# Side-chain swaps in a minibinder against FlgE

A methionine sat in the middle of the helical binding site on the flagellar biosynthesis protein FlgE from Saccharospirillaceae, offering a flexible, nonpolar side chain to an 80-residue minibinder. The structures and binding effects described here, however plausible, were computed and not measured.

Target sequence: MIGSVFSSAISGIHTGMNSLARSGQEIARANIPAEEGGTDDLAPPLVEQIEGKTQVQASARVVEAGSATLGSLLDIEV

Starting binder: PSIADQILDLALNVIINVGISPSNKPRAARIIEKVLKKVKSKRIRRLLRRAIRIVRDPNSSLTEVTNIFPEIIIQAFKEQ

Computed backbone of the complex, before any changes:
Amino acid sequence: MIGSVFSSAISGIHTGMNSLARSGQEIARANIPAEEGGTDDLAPPLVEQIEGKTQVQASARVVEAGSATLGSLLDIEV
Amino acid sequence: PSIADQILDLALNVIINVGISPSNKPRAARIIEKVLKKVKSKRIRRLLRRAIRIVRDPNSSLTEVTNIFPEIIIQAFKEQ
Repeated sequence: MIGSVFSSAISGIHTGMNSLARSGQEIARANIPAEEGGTDDLAPPLVEQIEGKTQVQASARVVEAGSATLGSLLDIEV
Repeated sequence: PSIADQILDLALNVIINVGISPSNKPRAARIIEKVLKKVKSKRIRRLLRRAIRIVRDPNSSLTEVTNIFPEIIIQAFKEQ
């Protein structure tokens, strides 16, 4: 149970970081004219940026909590 | 904010800004150096120095830049 939550948090950091990288590239395309492959719609990349930041932040807090919880369980049971 | 929080914020900003433009790499590397000066953990310092090398490399891909940071974040929050 705890192990799968920990694995999911680590995976969430990876997923969120990839989303942030993608959002940056999409924002860059907003500065390029449409005839050169650009876009004028920034809503999707900005939403992806918010979601990616949130995912990484939440996952990092789960990693922190998982490390602290494991240490507490060892202290109590010892 | 904790050093782990500063490392997380650093990672988020570097990846977004390098994703926007590779021309942001020199500034991103300087920001990593500033955080490196605050970090005492030898393991995290080693990871941050590797991140600086990759970010400063004008030929590094966005994928390479992105992939260096998850381990740094995980280690920072485990050591906190």

The binder's first and fourth helices met over target M17, touching it through I15, T66, F69 and I73. Each candidate made one swap in the working design, meaning the best sequence up to that point.

## K78->R

Swapping K78->R gave a large predicted regression from the working design. The lysine, late in helix 4, had only grazed target V63 and S67, yet with arginine no reliable binding arrangement emerged. The charge was conserved, and such light contacts did not explain the loss.

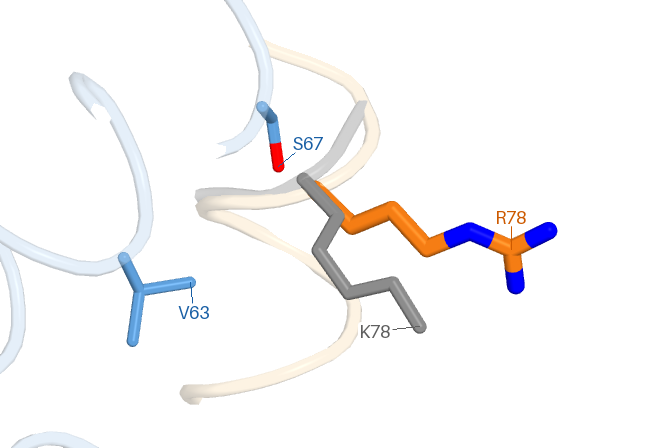
K78->R laid onto the earlier pose, with the old side chain gray, the new one orange, and target V63 and S67 blue. In every panel, a dashed line is a polar contact in that particular model; the text goes by what most predictions agree on, which may be fewer bonds.

## P70->A

Variant P70->A behaved as an improved binder in the predictions and became the working design. Proline in helix 4 had touched target I13 and H14, while alanine kept only H14. Binder I73 also lost target I13, but binder F77 and Q80 gained packing against target V63 and E64, respectively. Removing a proline may have relaxed the helix and seated its end better.

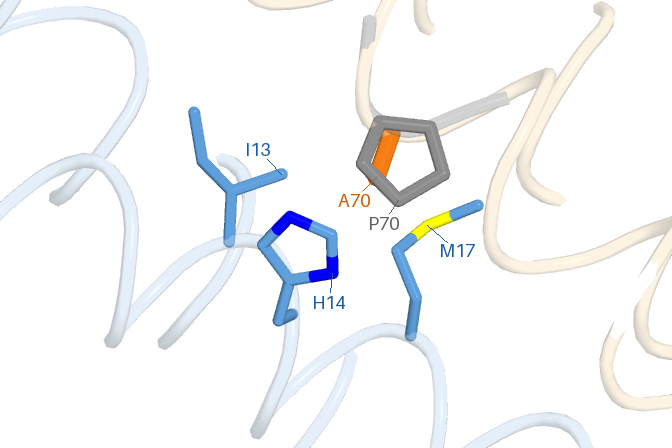
P70->A beside target I13, H14 and M17.

## T66->R

The T66->R mutant was expected to bind much as the working design did. Arginine kept this helix 4 position against target M17 and added packing and a hydrogen bond with target N18, while binder I73 regained target I13. These additions brought no clear benefit, so threonine stayed.

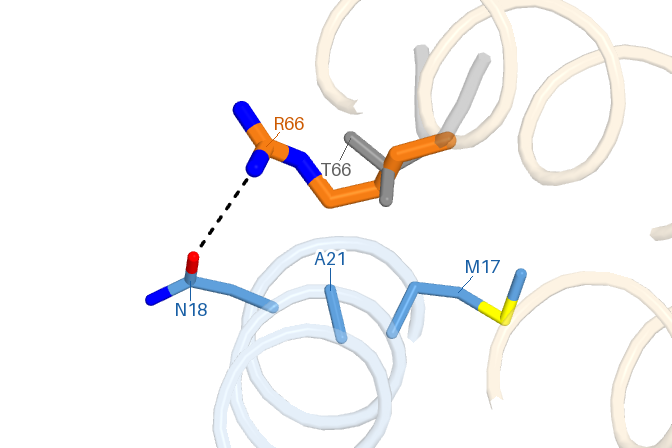
T66->R beside target M17, N18 and A21.

## A70->I

The predicted effect of A70->I on binding was strongly negative. Alanine had rested against target H14, whereas the isoleucine variant could not be placed with confidence. A bulky, beta-branched side chain probably crowded this close approach between helices.

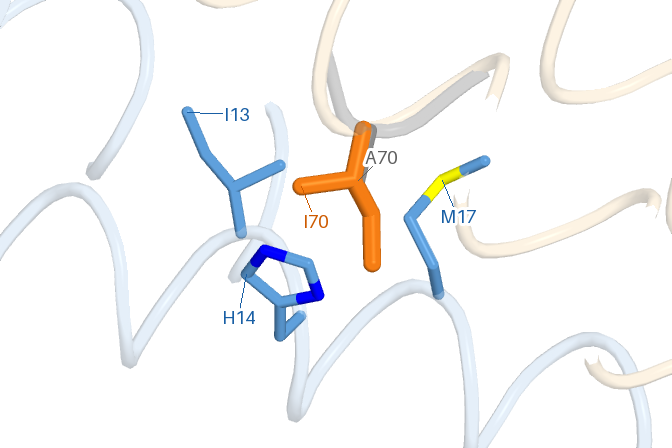
A70->I laid onto the earlier pose, near target I13, H14 and M17.

## A70->G

With A70->G, modelled binding fell far below that of the working design. Glycine removed the methyl group that had met target H14, and no dependable complex resulted. Alanine likely suited this position because it offered a small packing surface and favored a helix more than glycine, proline or isoleucine.

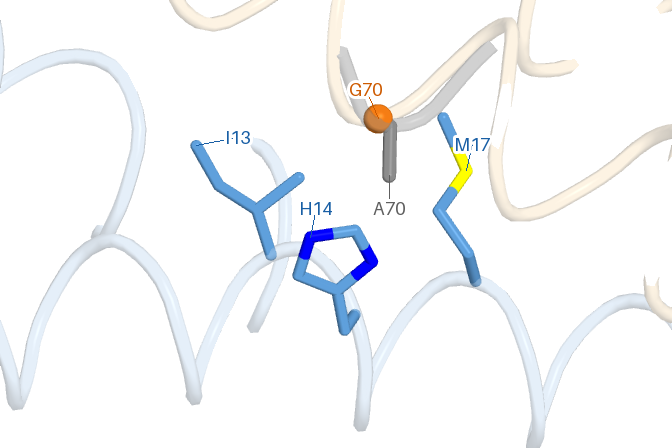
A70->G beside target I13, H14 and M17.

## T66->W

Variant T66->W was modelled as a severely compromised binder. Threonine had lain against target M17, but tryptophan left the binder without a convincing placement. Since arginine was tolerated, the likely obstacle was a broad, rigid ring that could not bend away from the target.

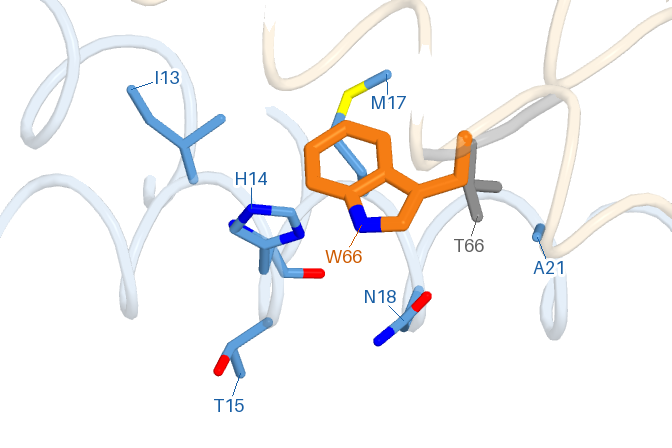
T66->W laid onto the earlier pose, near target H14, M17, N18 and A21.

## I16->Q

The I16->Q mutant was predicted to bind about as well as the working design. Glutamine preserved the helix 1 contacts with target L20 and Q49 and added a hydrogen bond to Q49. That bond may only have repaid the cost of taking an amide out of water. Isoleucine was retained.

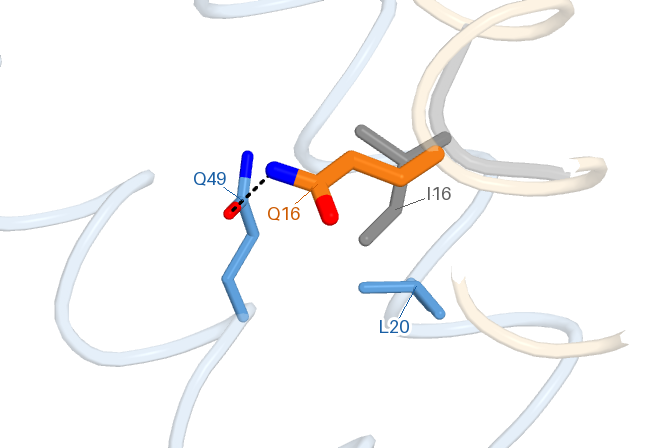
I16->Q beside target L20 and Q49.

## E71->R

The computed effect of E71->R on binding was neutral. Neither side chain at this helix 4 position made lasting contact with the target, which probably explained why reversing the charge mattered so little. The swap was not kept.

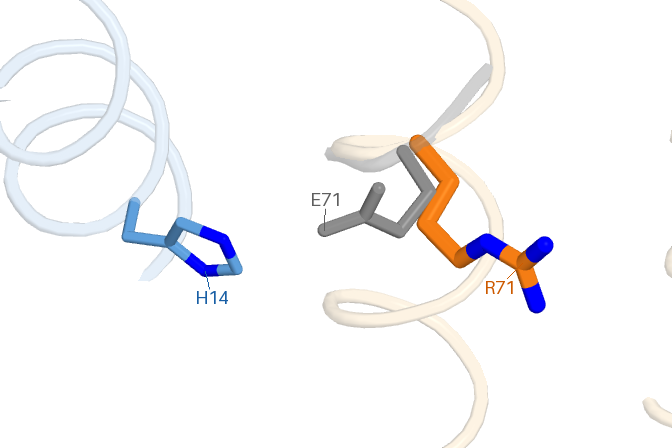
E71->R shown with target H14.

## G19->Q

G19->Q produced a steep regression in predicted binding. Glycine in helix 1 had formed a backbone-to-backbone hydrogen bond with target Q25, and the glutamine variant had no trustworthy bound structure. Main chains lying that close presumably left little room for a side chain.

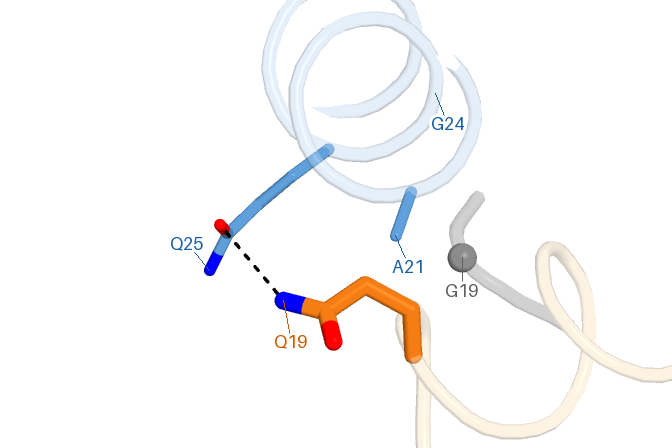
G19->Q beside target A21, G24 and Q25.

## L62->I

Variant L62->I behaved, in the modelling, as an equivalent of the working design. Leucine in helix 4 had reached target A21 and Q25, while isoleucine reached only A21. The Q25 contact therefore seemed dispensable here, although leucine remained in place.

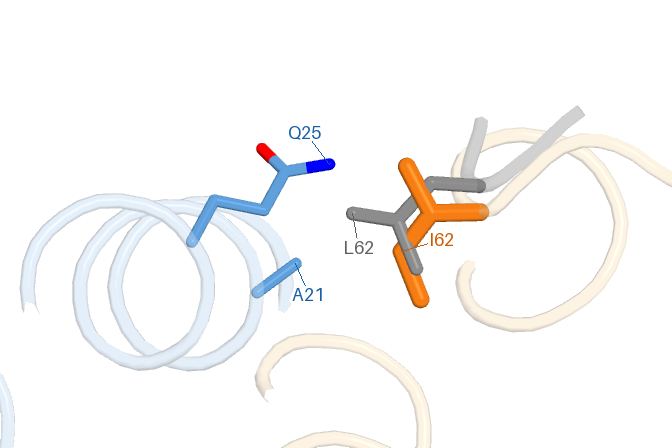
L62->I beside target A21 and Q25.

## F77->R

The F77->R mutant was expected to bind far less avidly than the working design. The phenyl ring, near the end of helix 4, had covered target A60, R61, V63 and E64. With arginine, the binding mode became uncertain. Although it could in principle pair with target E64, a flexible, charged side chain was probably a poor substitute for flat, nonpolar packing.

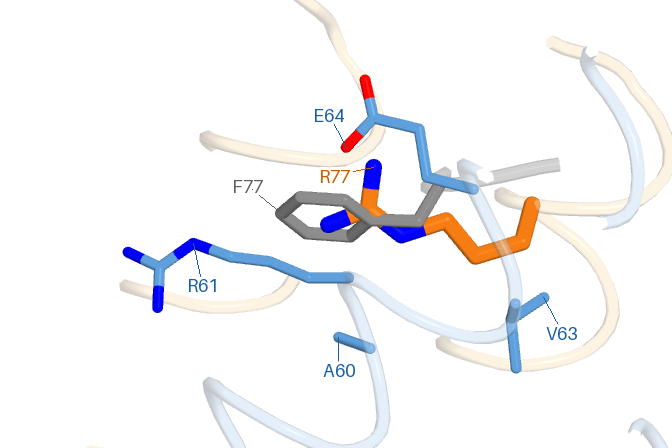
F77->R beside target A60, R61, V63 and E64.

## L8->I

The modelled effect of L8->I on binding was sharply negative. Leucine in helix 1 had leaned on target Q57, and its isomer yielded no credible docking. Branching nearer the backbone may have disturbed the helix or its packing, but the contact alone did not account for so large a drop.

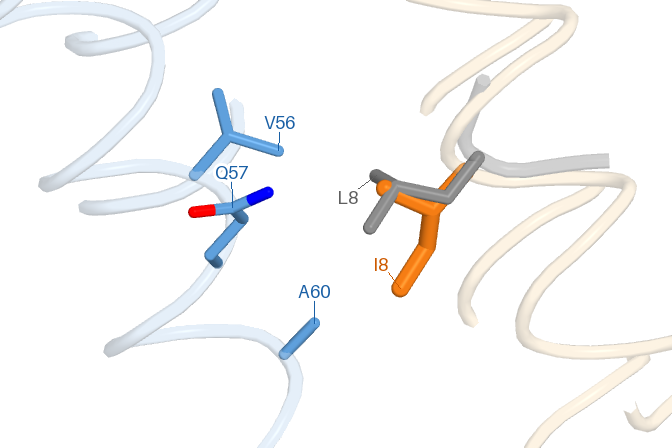
L8->I beside target V56, Q57 and A60.

## I15->V

I15->V brought a predicted improvement on the working design and was carried forward alongside A70. Valine kept the same helix 1 contacts with target M17, L20 and A21. On helix 4, binder T66 gained target N18 and binder I73 recovered target I13. Trimming one carbon may have let both helices settle more closely.

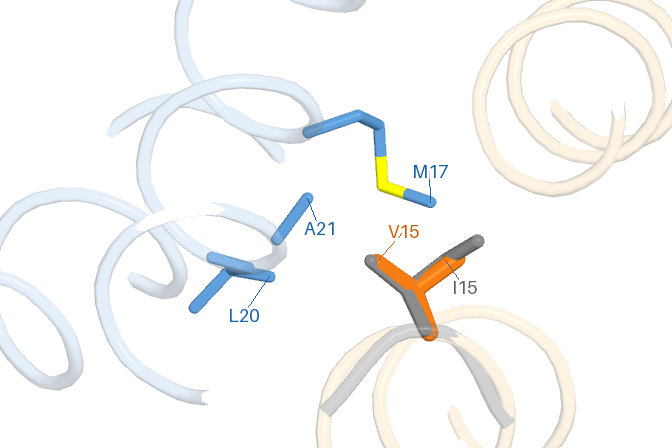
I15->V beside target M17, L20 and A21.

## L12->F

Variant L12->F was computed to be a better binder, and the swap joined the working design. Leucine in helix 1 had contacted target L20, K53 and V56. Phenylalanine held these and extended to target M17 and Q57, suggesting that its ring filled more of the groove between the target's helices.

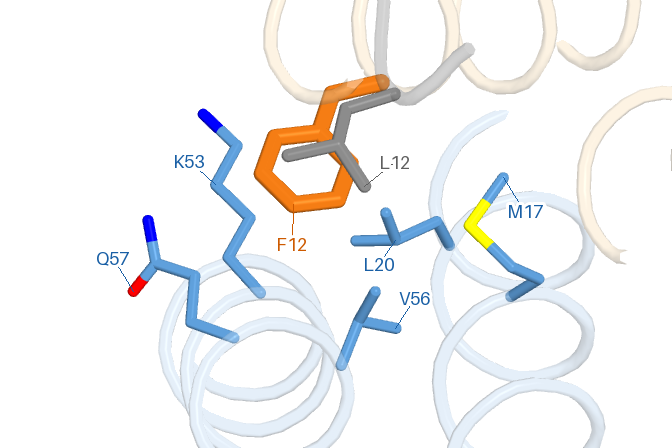
L12->F beside target M17, L20, K53, V56 and Q57.

## L8->H

The L8->H mutant was predicted to bind much more weakly than the working design. Leucine by then only brushed target V56 and Q57. Histidine instead met target M17 and hydrogen-bonded to target N18, with the binder in a different orientation. Together with the isoleucine result, this suggested that leucine's shape helped maintain the original arrangement.

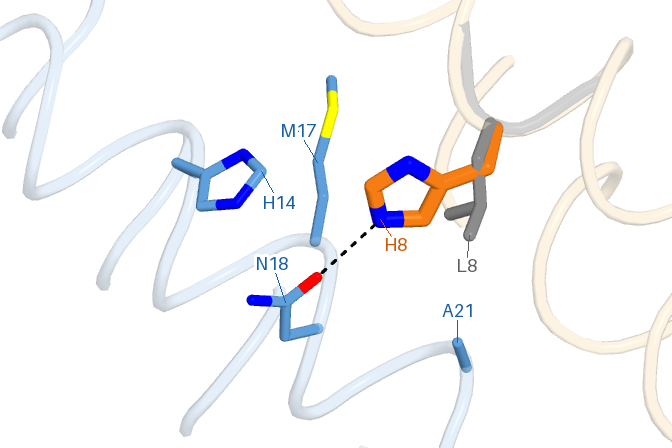
L8->H with the old binder laid onto the new pose, near target H14, M17, N18 and A21.

## F12->V

F12->V left predicted binding essentially unchanged. Valine retained target L20 and K53 but gave up M17, V56 and Q57. Binder L8 now packed against target V56, and binder D9 formed a salt bridge with target K53, possibly compensating. Size alone thus could not explain the results at this position. Phenylalanine stayed.

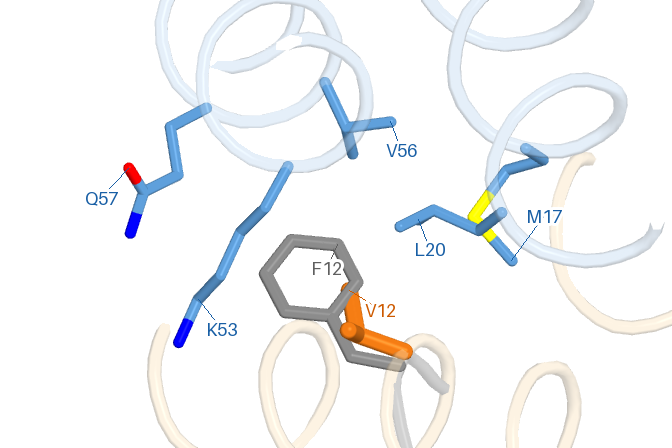
F12->V beside target M17, L20, K53, V56 and Q57.

## G19->Q

Variant G19->Q, now made with V15 and F12 present, behaved as a badly compromised binder in the predictions. Glycine's backbone bond gave way to glutamine packing against target A21 and Q25, with a hydrogen bond to Q25. Meanwhile binder V15, I20 and L62 lost target L20, I27 and Q25, respectively. The side chain appeared to prop the surfaces apart.

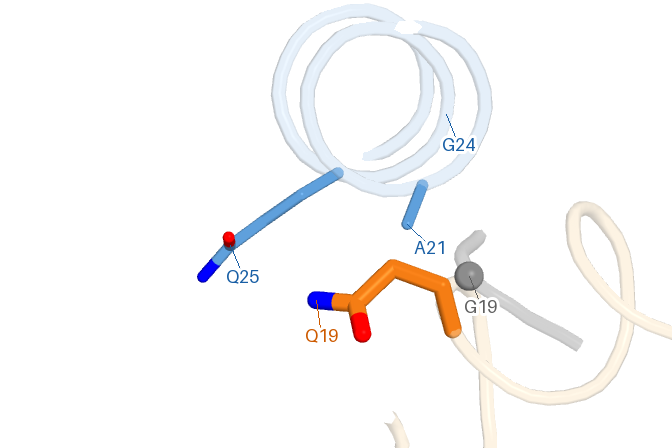
G19->Q beside target A21, G24 and Q25.

## G19->K

The G19->K mutant was expected to bind far less tightly than the working design. In place of glycine's bond to target Q25, lysine hydrogen-bonded to the backbone of target L20 and touched target A21 and G24. Binder T66 gained a hydrogen bond to target N18, but binder V15 and I16 both lost target L20, and binder I20 lost target G24. Again, new polar bonds seemed unable to repay the disrupted packing.

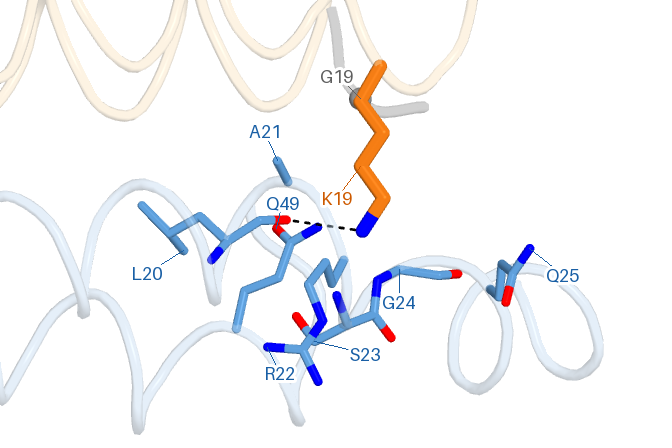
G19->K beside target L20, A21, G24 and Q25.

## The resulting design: P70->A, I15->V and L12->F

The best design overall carried these three swaps and was predicted to bind far better than the start, with a confidently modelled interface.

Final binder: PSIADQILDLAFNVVINVGISPSNKPRAARIIEKVLKKVKSKRIRRLLRRAIRIVRDPNSSLTEVTNIFAEIIIQAFKEQ

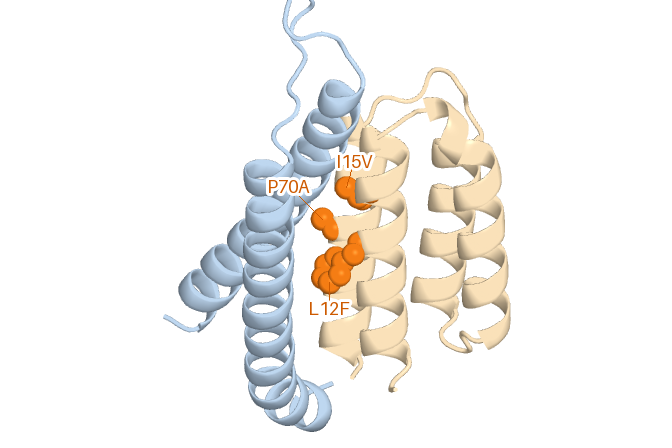
The whole final complex, with the target pale blue, the binder pale orange, and the side chains from P70->A, I15->V and L12->F as orange spheres.

## What this target wanted from a binder

The predictions favored a largely nonpolar face spanning two helices around target M17 and L20. On binder helix 1, that meant leucine at 8, compact valine at 15 and glycine at 19, whose backbone met target Q25. Position 12 did better with phenylalanine than leucine, though valine served about as well as phenylalanine.

On binder helix 4, they favored alanine at 70 against target H14, phenylalanine at 77 over the target patch from A60 to E64, and lysine over arginine at 78. Binder I20, I73 and I74 supplied further packing, and binder D5 formed a salt bridge with target R61, but none of these was varied. Binder positions 16, 62, 66 and 71 each tolerated an alternative without predicted gain.

The predictions argued against glutamine or lysine at binder position 19, isoleucine or glycine at 70, tryptophan at 66, arginine at 77, and isoleucine or histidine at 8. Overall they favored close fit over extra side-chain hydrogen bonds, with small residues where the helices drew together.